Editing a minibinder against an FCP1 homology domain

The surface this binder covers is a patchwork of acidic side chains, exposed aromatic rings and helical stretches that mix hydrophobic residues with lysines. It belongs to an FCP1 homology domain-containing protein from unclassified Bacillota. The binder has 64 residues and meets the target mainly through its first and third helices. None of these binders has been made or tested; all structures and binding effects are predictions.

Target sequence, possibly one domain of the protein: MINNIIFLDIDGVLNSDKYFSSIEDKEDTYTDPVAKLLLDIDMTKVKLLLKVVRISHAKIVISSTWRRMKLYPSIKEALINIGLPIVGETPFLEGQRGEEIRAYLADNQVDNFCIIDDEVFKDYQELEDNLIKTNFYQDGLTKEHANEVVKRLSK

Starting binder: MKLSEAERAYAQYKQAFREFSSSDDPEVRERLFRALLRLAEENGGGAFLKRFARQLWLDYQASR

Computed backbone of the complex, before any changes:
């Protein structure tokens, strides 16, 4: 079995400044903090990612700072229930994103991978070749980014 | 808020959130949380700063 992995950031990928502006005037009435936090995830981007993982037979590893939240296990479960194939998280190495991704790659079977992130970390180095960089101030994850992920994972 | 100011504020908030997430000490987390709230207030509370401050608040409450 070929193991295709998407290392996924959340802020600036599954949301954006445009998305936050679009929901700015909406008052939520939720009492559940998990439901409140999920409002920060743009479901149109989740739907786009669902297409990518289906086409590429990919699994998702969370690299986002969201994985450090106390509420993260509940957020992870909600995303899995929507259909995202989240299989794990990068280990925490003090927020050194490149080293965290390398550590996952060293301990797990990964045949092909992409990184979806709106930041280019200093310690990415050669990992920049695997980066699909989004832009928080534009649209976060776009169809063009998704098409590029599918292309790179088909190699 | 100007785009360049927003970009700087976003970078500052993301870095501060990484620092908050890297500590398990409740006193350190509370100090960082209050610093992040002040940063959001000082930058005029643009839409994304309010969302990120809210994310931090929800997580801080869950950790208490």
């Amino acid at each position: 079995m070929i193991n295709n992995i998407i290392f996924l950031d959340i802020d600036g990928v599954l949301n954006s400044d445009k998305y936050f502006s679009s929901i700015e005037d909406k008052e939520d009435t939720y009492t559940d903090p998990v439901a409140k936090l999920l409002l920060d995830i743009d479901m149109t981007k989740v739907k786009l990612l669902l297409k990518v993982v289906r086409i590429s037979h990919a699994k998702i590893v969370i690299s986002s700072t969201w994985r450090r939240m106390k509420l993260y296990p509940s957020i992870k479960e909600a995303l899995i229930n929507i259909g995202l194939p989240i299989v794990g998280e990068t280990p925490f190495l003090e927020g050194q994103r490149g080293e965290e991704i390398r550590a996952y790659l060293a301990d797990n079977q990964v045949d092909n991978f992409c990184i979806i992130d709106d930041e280019v970390f200093k310690d990415y180095q050669e990992l920049e070749d695997n980066l699909i960089k989004t832009n928080f101030y534009q649209d976060g994850l776009t169809k063009e980014h998704a098409n590029e992920v599918v292309k790179r994972l088909s190699k | 808020m100007k785009l360049s100011e927003a970009e700087r504020a976003y970078a500052q908030y993301k870095q501060a959130f990484r620092e908050f997430s890297s500590s398990d000490d409740p006193e350190v987390r509370e100090r960082l949380f209050r610093a992040l709230l002040r940063l959001a207030e000082e930058n005029g509370g643009g839409a994304f700063l309010k969302r990120f401050a809210r994310q931090l608040w929800l997580d801080y409450q869950a950790s208490r």

Each mutant is built from and compared with the template, the best design so far. All edits are to the binder.

Following alanine 47 to valine, the binder is predicted to hold the target about as tightly as the template. Both side chains, in helix 3, lie against the target's Phe20 and Glu24. The extra bulk finds no new partner, and the edit is dropped.

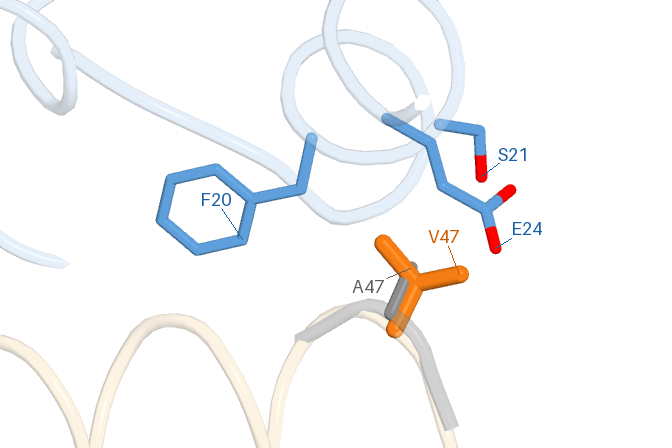
Alanine 47 to valine beside the target's Phe20, Ser21 and Glu24, with the old side chain gray, the new one orange and target residues blue. Dashes in these pictures mark polar contacts in a single prediction; the text counts only contacts that most of the models share.

With alanine 6 to glycine introduced, computed affinity holds roughly steady. This helix 1 position hydrogen-bonds to the target's Tyr137 through the backbone, which needs no side chain. The bond survives, although binder Leu3 loses touch with that tyrosine. Alanine stays.

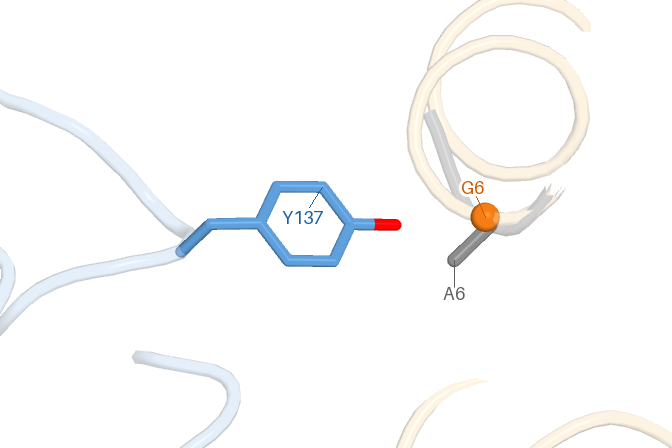
Alanine 6 to glycine near the target's Tyr137.

The mutant combining phenylalanine 17 to alanine, phenylalanine 48 to tyrosine, leucine 58 to methionine and serine 63 to glutamate has an estimated affinity far below the template's. In the template, Phe17 of helix 1 touches the target's Met69. Along helix 3, Phe48 meets the target's Phe20, Phe136 and Tyr137, Leu58 its Pro33, Lys36 and Leu37, and Ser63 its Lys70. The mutant cannot be placed reliably on the target. Disturbed hydrophobic packing is a plausible cause, but no single edit can be blamed, and all are discarded.

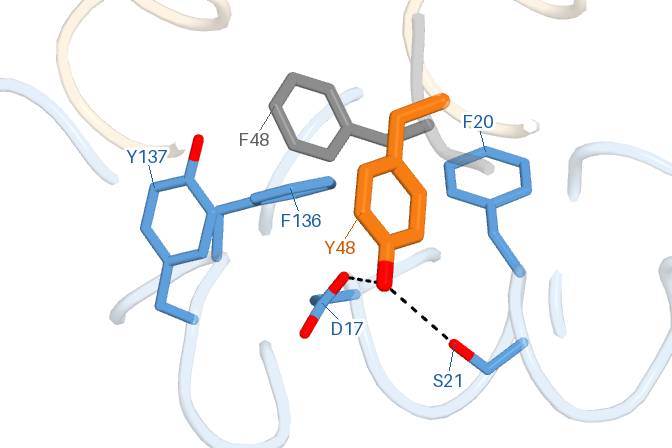
Phenylalanine 48 to tyrosine among the target's Phe20, Phe136 and Tyr137.

Note: leucine 3 to methionine with leucine 58 to lysine is expected to weaken the complex greatly. Binder Leu3, early in helix 1, rests on the target's Tyr137, while Leu58 covers the patch around its Leu37. No dependable arrangement emerges for the mutant. A positive charge on a greasy patch beside the target's Lys36 is the likelier culprit, though it is not tested alone. Both leucines stay.

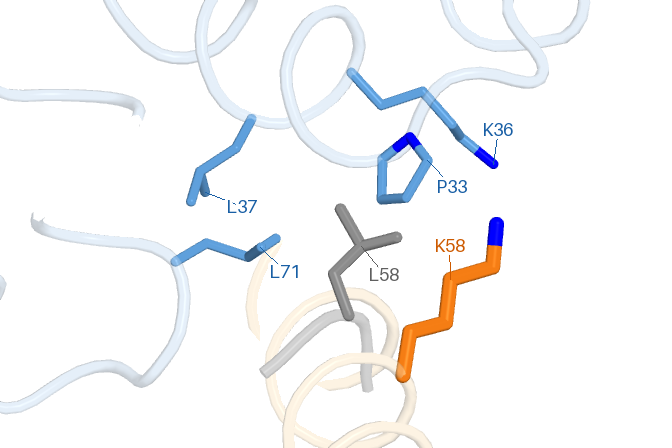
Leucine 58 to lysine near the target's Pro33, Lys36 and Leu37.

Entry for arginine 54 to glutamate with leucine 58 to isoleucine. Predicted outcome: little change in affinity. In helix 3, Arg54 forms salt bridges with the target's Asp28 and Asp40 and bonds to the backbone of its Lys36, at the cost of lying near that lysine's positive charge. Glutamate gives these up and pairs with Lys36 instead, while isoleucine keeps the leucine's partners. Binder Arg51 picks up a bond to the Lys36 backbone, and binder Ser21 loses one to the target's Arg68. The exchanges may roughly cancel. The template stands.

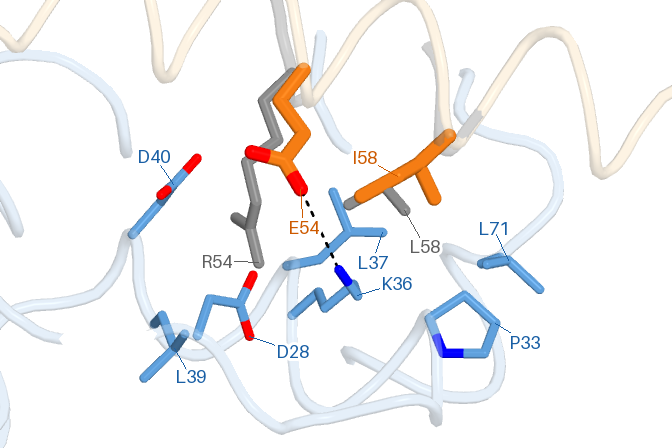
Arginine 54 to glutamate and leucine 58 to isoleucine near the target's Asp28, Lys36, Leu37 and Asp40.

Our model suggests that aspartate 59 to serine hinders recognition of the target. Asp59, in helix 3, lies against the target's Met69 and hydrogen-bonds to the backbone of its Lys70. The mutant's position is uncertain, but a shorter, uncharged serine may be unable to hold that loop. Aspartate is retained.

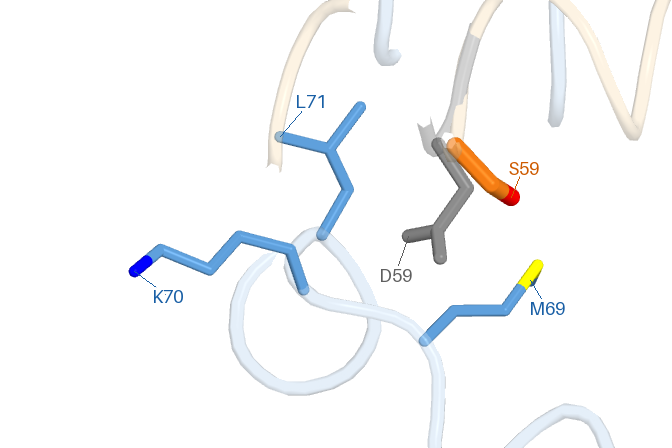
Aspartate 59 to serine beside the target's Met69, Lys70 and Leu71.

Following arginine 51 to tyrosine and glutamine 55 to glutamate, the binder is predicted to bind far less tightly. These residues lie a turn apart in helix 3. Arg51 touches the target's Phe20 and pairs with its Asp40, while Gln55 hydrogen-bonds to the target's Asp11 and Asp40 and touches its Leu37 and Trp66. The mutant yields no trustworthy complex. Together the edits remove a positive charge and add a negative one facing aspartates, so repulsion is a reasonable guess. The pair is rejected.

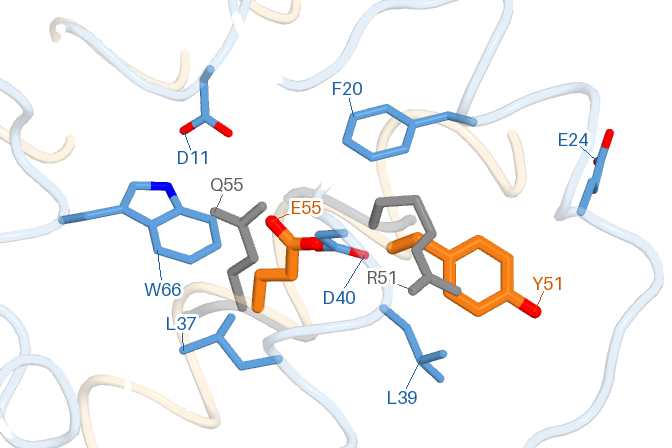
Arginine 51 to tyrosine and glutamine 55 to glutamate, laid onto the earlier design's pose, near the target's Asp11, Phe20 and Asp40.

With serine 21 to alanine introduced, predicted affinity rises. Both residues touch the target's Arg68 and make a backbone hydrogen bond with it, so the hydroxyl appears dispensable. Nearby, binder Phe17 now reaches the target's Trp66. Alanine favors helices and may help helix 1 settle closer. This mutant becomes the template.

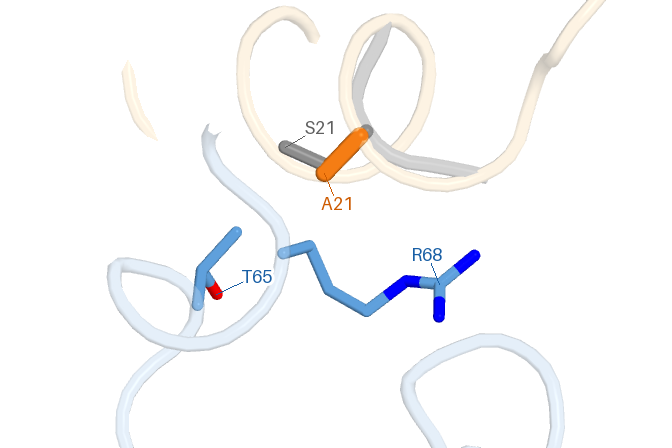
Serine 21 to alanine near the target's Thr65 and Arg68.

The mutant carrying tyrosine 10 to phenylalanine, alanine 47 to glycine, phenylalanine 48 to tyrosine and leucine 58 to arginine is estimated to have much lower affinity than the template. Binder Tyr10, in helix 1, hydrogen-bonds to the target's Asp118 and leans on its Phe136 and Tyr137. Binder Ala47 touches the target's Glu24, Phe48 its Phe20 and Phe136, and Leu58 the Leu37 patch. The mutant has no reliable placement. Losing the Tyr10 hydroxyl, loosening helix 3, adding a hydroxyl among aromatic rings or charging position 58 could each contribute. None is kept.

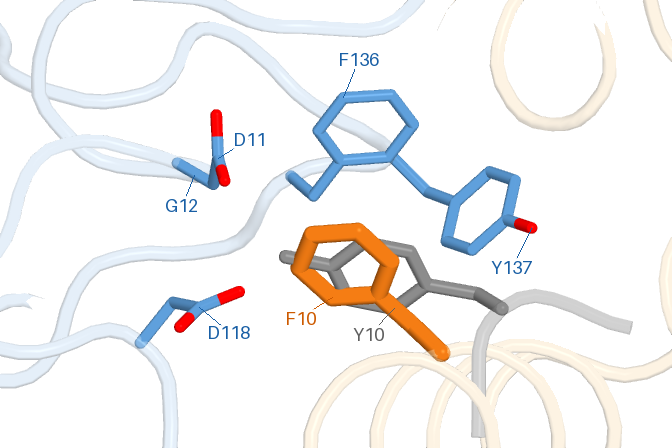
Tyrosine 10 to phenylalanine near the target's Asp118, Phe136 and Tyr137.

Note: glutamine 55 to arginine is expected to strengthen the complex. In the current template the glutamine touches the target's Leu37 and hydrogen-bonds to its Asp40. Arginine forms salt bridges with both Asp11 and Asp40 and lays its long side chain against the target's Leu37, Trp66 and Met69, while binder Tyr10 loses some packing against the target's Asp118. A positive tip on a hydrocarbon stem seems well matched to this site, consistent with the poor showing of the mutant with glutamate here. Arginine is carried forward.

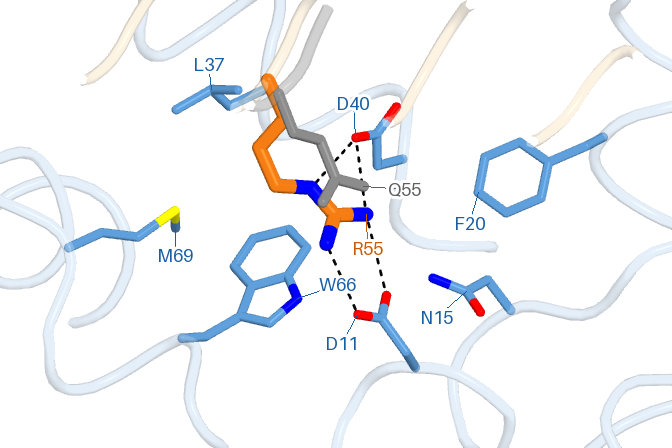
Glutamine 55 to arginine among the target's Asp11, Leu37, Asp40, Trp66 and Met69.

Entry for alanine 6 to lysine with lysine 50 to arginine. Predicted outcome: gain of affinity. Binder Ala6 only grazes the target's Tyr137, whereas lysine lies against it and forms a salt bridge with the target's Asp17. Position 50, in helix 3, has no persistent partner before or after. The contacts point to Lys6, but the edits are not separated. Both enter the template.

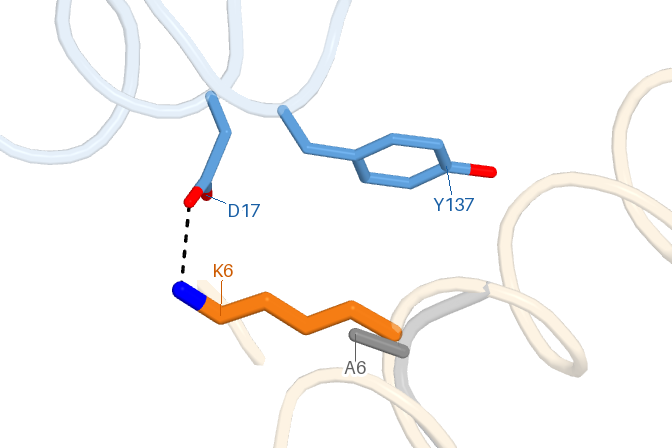
Alanine 6 to lysine beside the target's Asp17 and Tyr137.

Our model suggests that serine 22 to alanine has little effect on recognition. The serine, late in helix 1, brushes the target's Phe92 and Glu94. Alanine sits more firmly against Phe92, but binder Arg29 loses contact with the target's Lys70, perhaps offsetting this. Serine stays.

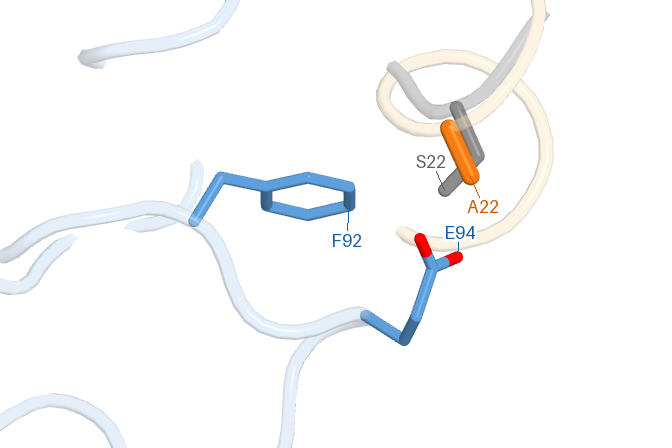
Serine 22 to alanine near the target's Phe92 and Glu94.

Following valine 28 to glutamate and alanine 62 to leucine, the binder is predicted to bind less tightly. Position 28, in helix 2, has no lasting target contact either way. Near the end of helix 3, Leu62 adds the target's Lys70 to the alanine's contact with Leu71, and binder Ala21 and Ser22 gain contacts with the target's Arg68 and Phe92. However, binder Asp24 loses its salt bridge to Lys70, binder Arg29 also parts from that lysine, and binder Tyr13 leaves the target's Asp11. Leucine may crowd the Lys70 loop, or glutamate may unsettle the binder itself. Neither is adopted.

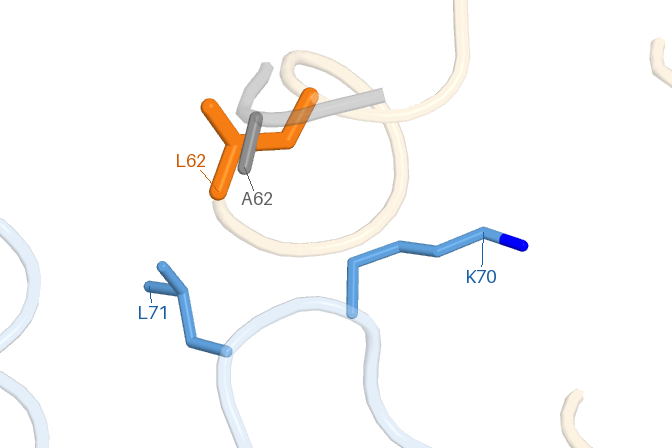
Alanine 62 to leucine beside the target's Lys70 and Leu71.

With alanine 47 to asparagine introduced, modelled affinity stays about level. Alanine meets the target's Phe20 and Glu24, while asparagine only skims Glu24. As with valine, this position seems tolerant when edited alone. The template is unchanged.

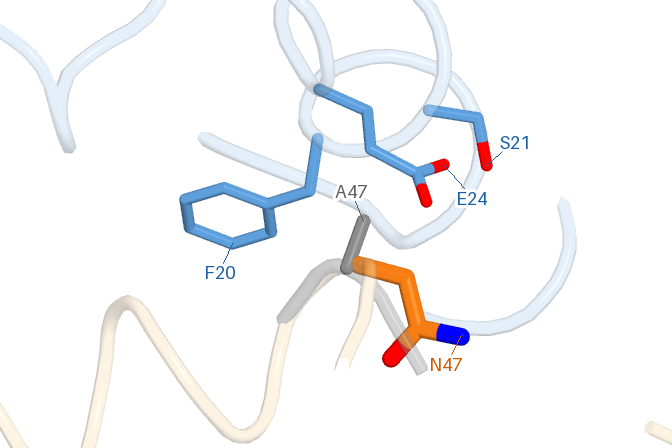
Alanine 47 to asparagine near the target's Phe20, Ser21 and Glu24.

The mutant with glycine 46 to leucine, alanine 47 to valine, phenylalanine 48 to alanine and arginine 51 to tyrosine has an estimated affinity above the template's. Leu46, in the loop before helix 3, reaches the target's Phe136, where glycine had no partner. Val47 adds the target's Ser21 to its Phe20 and Glu24 contacts. Ala48 still touches the target's Phe20 and Phe136 but gives up Asp17. Tyr51 keeps the arginine's present contacts with the target's Phe20 and Ile23 and adds a hydrogen bond to the Ile23 backbone. Elsewhere, binder Arg54 gains a salt bridge to the target's Asp40, and binder Lys6 loses packing against its Asp17.

The gain may come from collective repacking around the target's phenylalanines, and no edit can take sole credit. Valine was neutral alone, and Tyr51 previously accompanied Glu55 in a much poorer mutant, so context seems to matter. All four are carried forward.

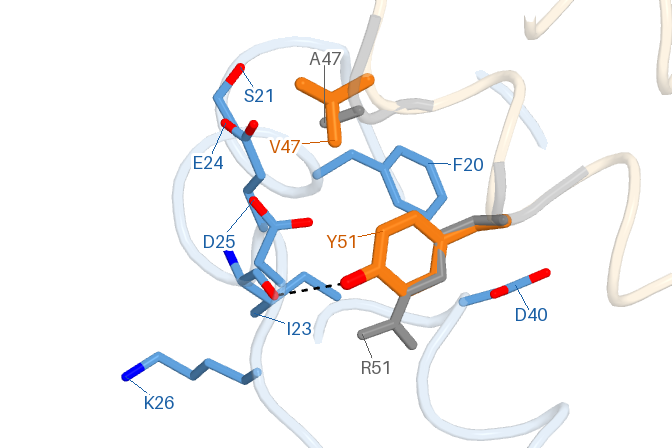
Arginine 51 to tyrosine and alanine 47 to valine near the target's Phe20, Ser21, Ile23 and Glu24.

Note: glutamine 61 to isoleucine is expected to leave the complex essentially unchanged. Neither side chain at this helix 3 position keeps contact with the target, so the added hydrophobic surface has nothing there to cover. Glutamine stays.

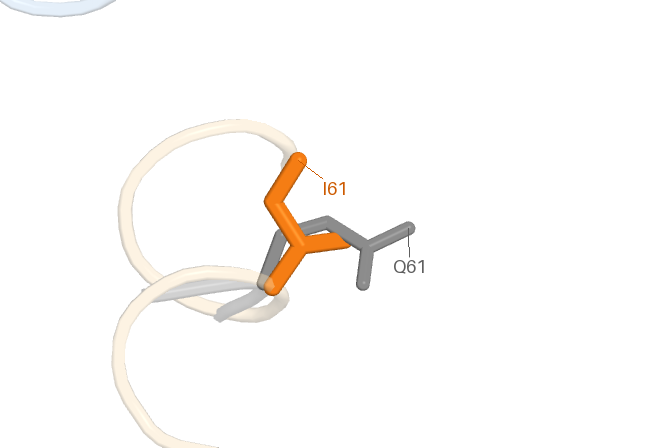
Glutamine 61 to isoleucine, with no target residue close enough to be drawn.

The best design is therefore the template carrying Lys6, Ala21, Leu46, Val47, Ala48, Arg50, Tyr51 and Arg55. It is predicted to bind far better than the starting design, with a confidently modelled interface.

Final binder: MKLSEKERAYAQYKQAFREFASSDDPEVRERLFRALLRLAEENGGLVALRYFARRLWLDYQASR

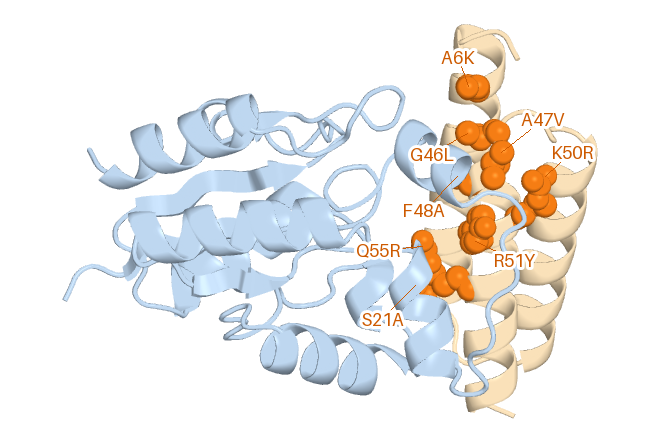
The whole final complex, with the target pale blue, the binder pale orange and side chains that differ from the start as orange spheres.

The predictions favor positive charge facing this target's acidic residues. The clearest case is binder Arg55, between the target's Asp11 and Asp40. In the final model, binder Lys6 also pairs with the target's Asp17, Lys14 with its Asp118 and Glu119, Arg50 with its Glu24, and Arg54 with its Asp28 and Asp40, although glutamate was tolerated at 54 alongside Ile58. The target's Lys70 loop instead suits aspartates at binder positions 24 and 59.

The predictions also favor closely fitted nonpolar contacts. Binder Leu46, Val47, Ala48, Tyr51 and Phe52 cover the target's Phe20 and Phe136, Tyr10 adds a ring and a hydrogen bond to its Asp118, and Phe17 meets its Trp66 and Met69. Position 21 does better with alanine than serine, and position 58 suits leucine or isoleucine. Serine at 59 is disfavored on its own. Glutamate at 55, positive charge at 58, tyrosine at 48 and extra bulk at 62 are also best avoided, though that evidence comes only from combined edits.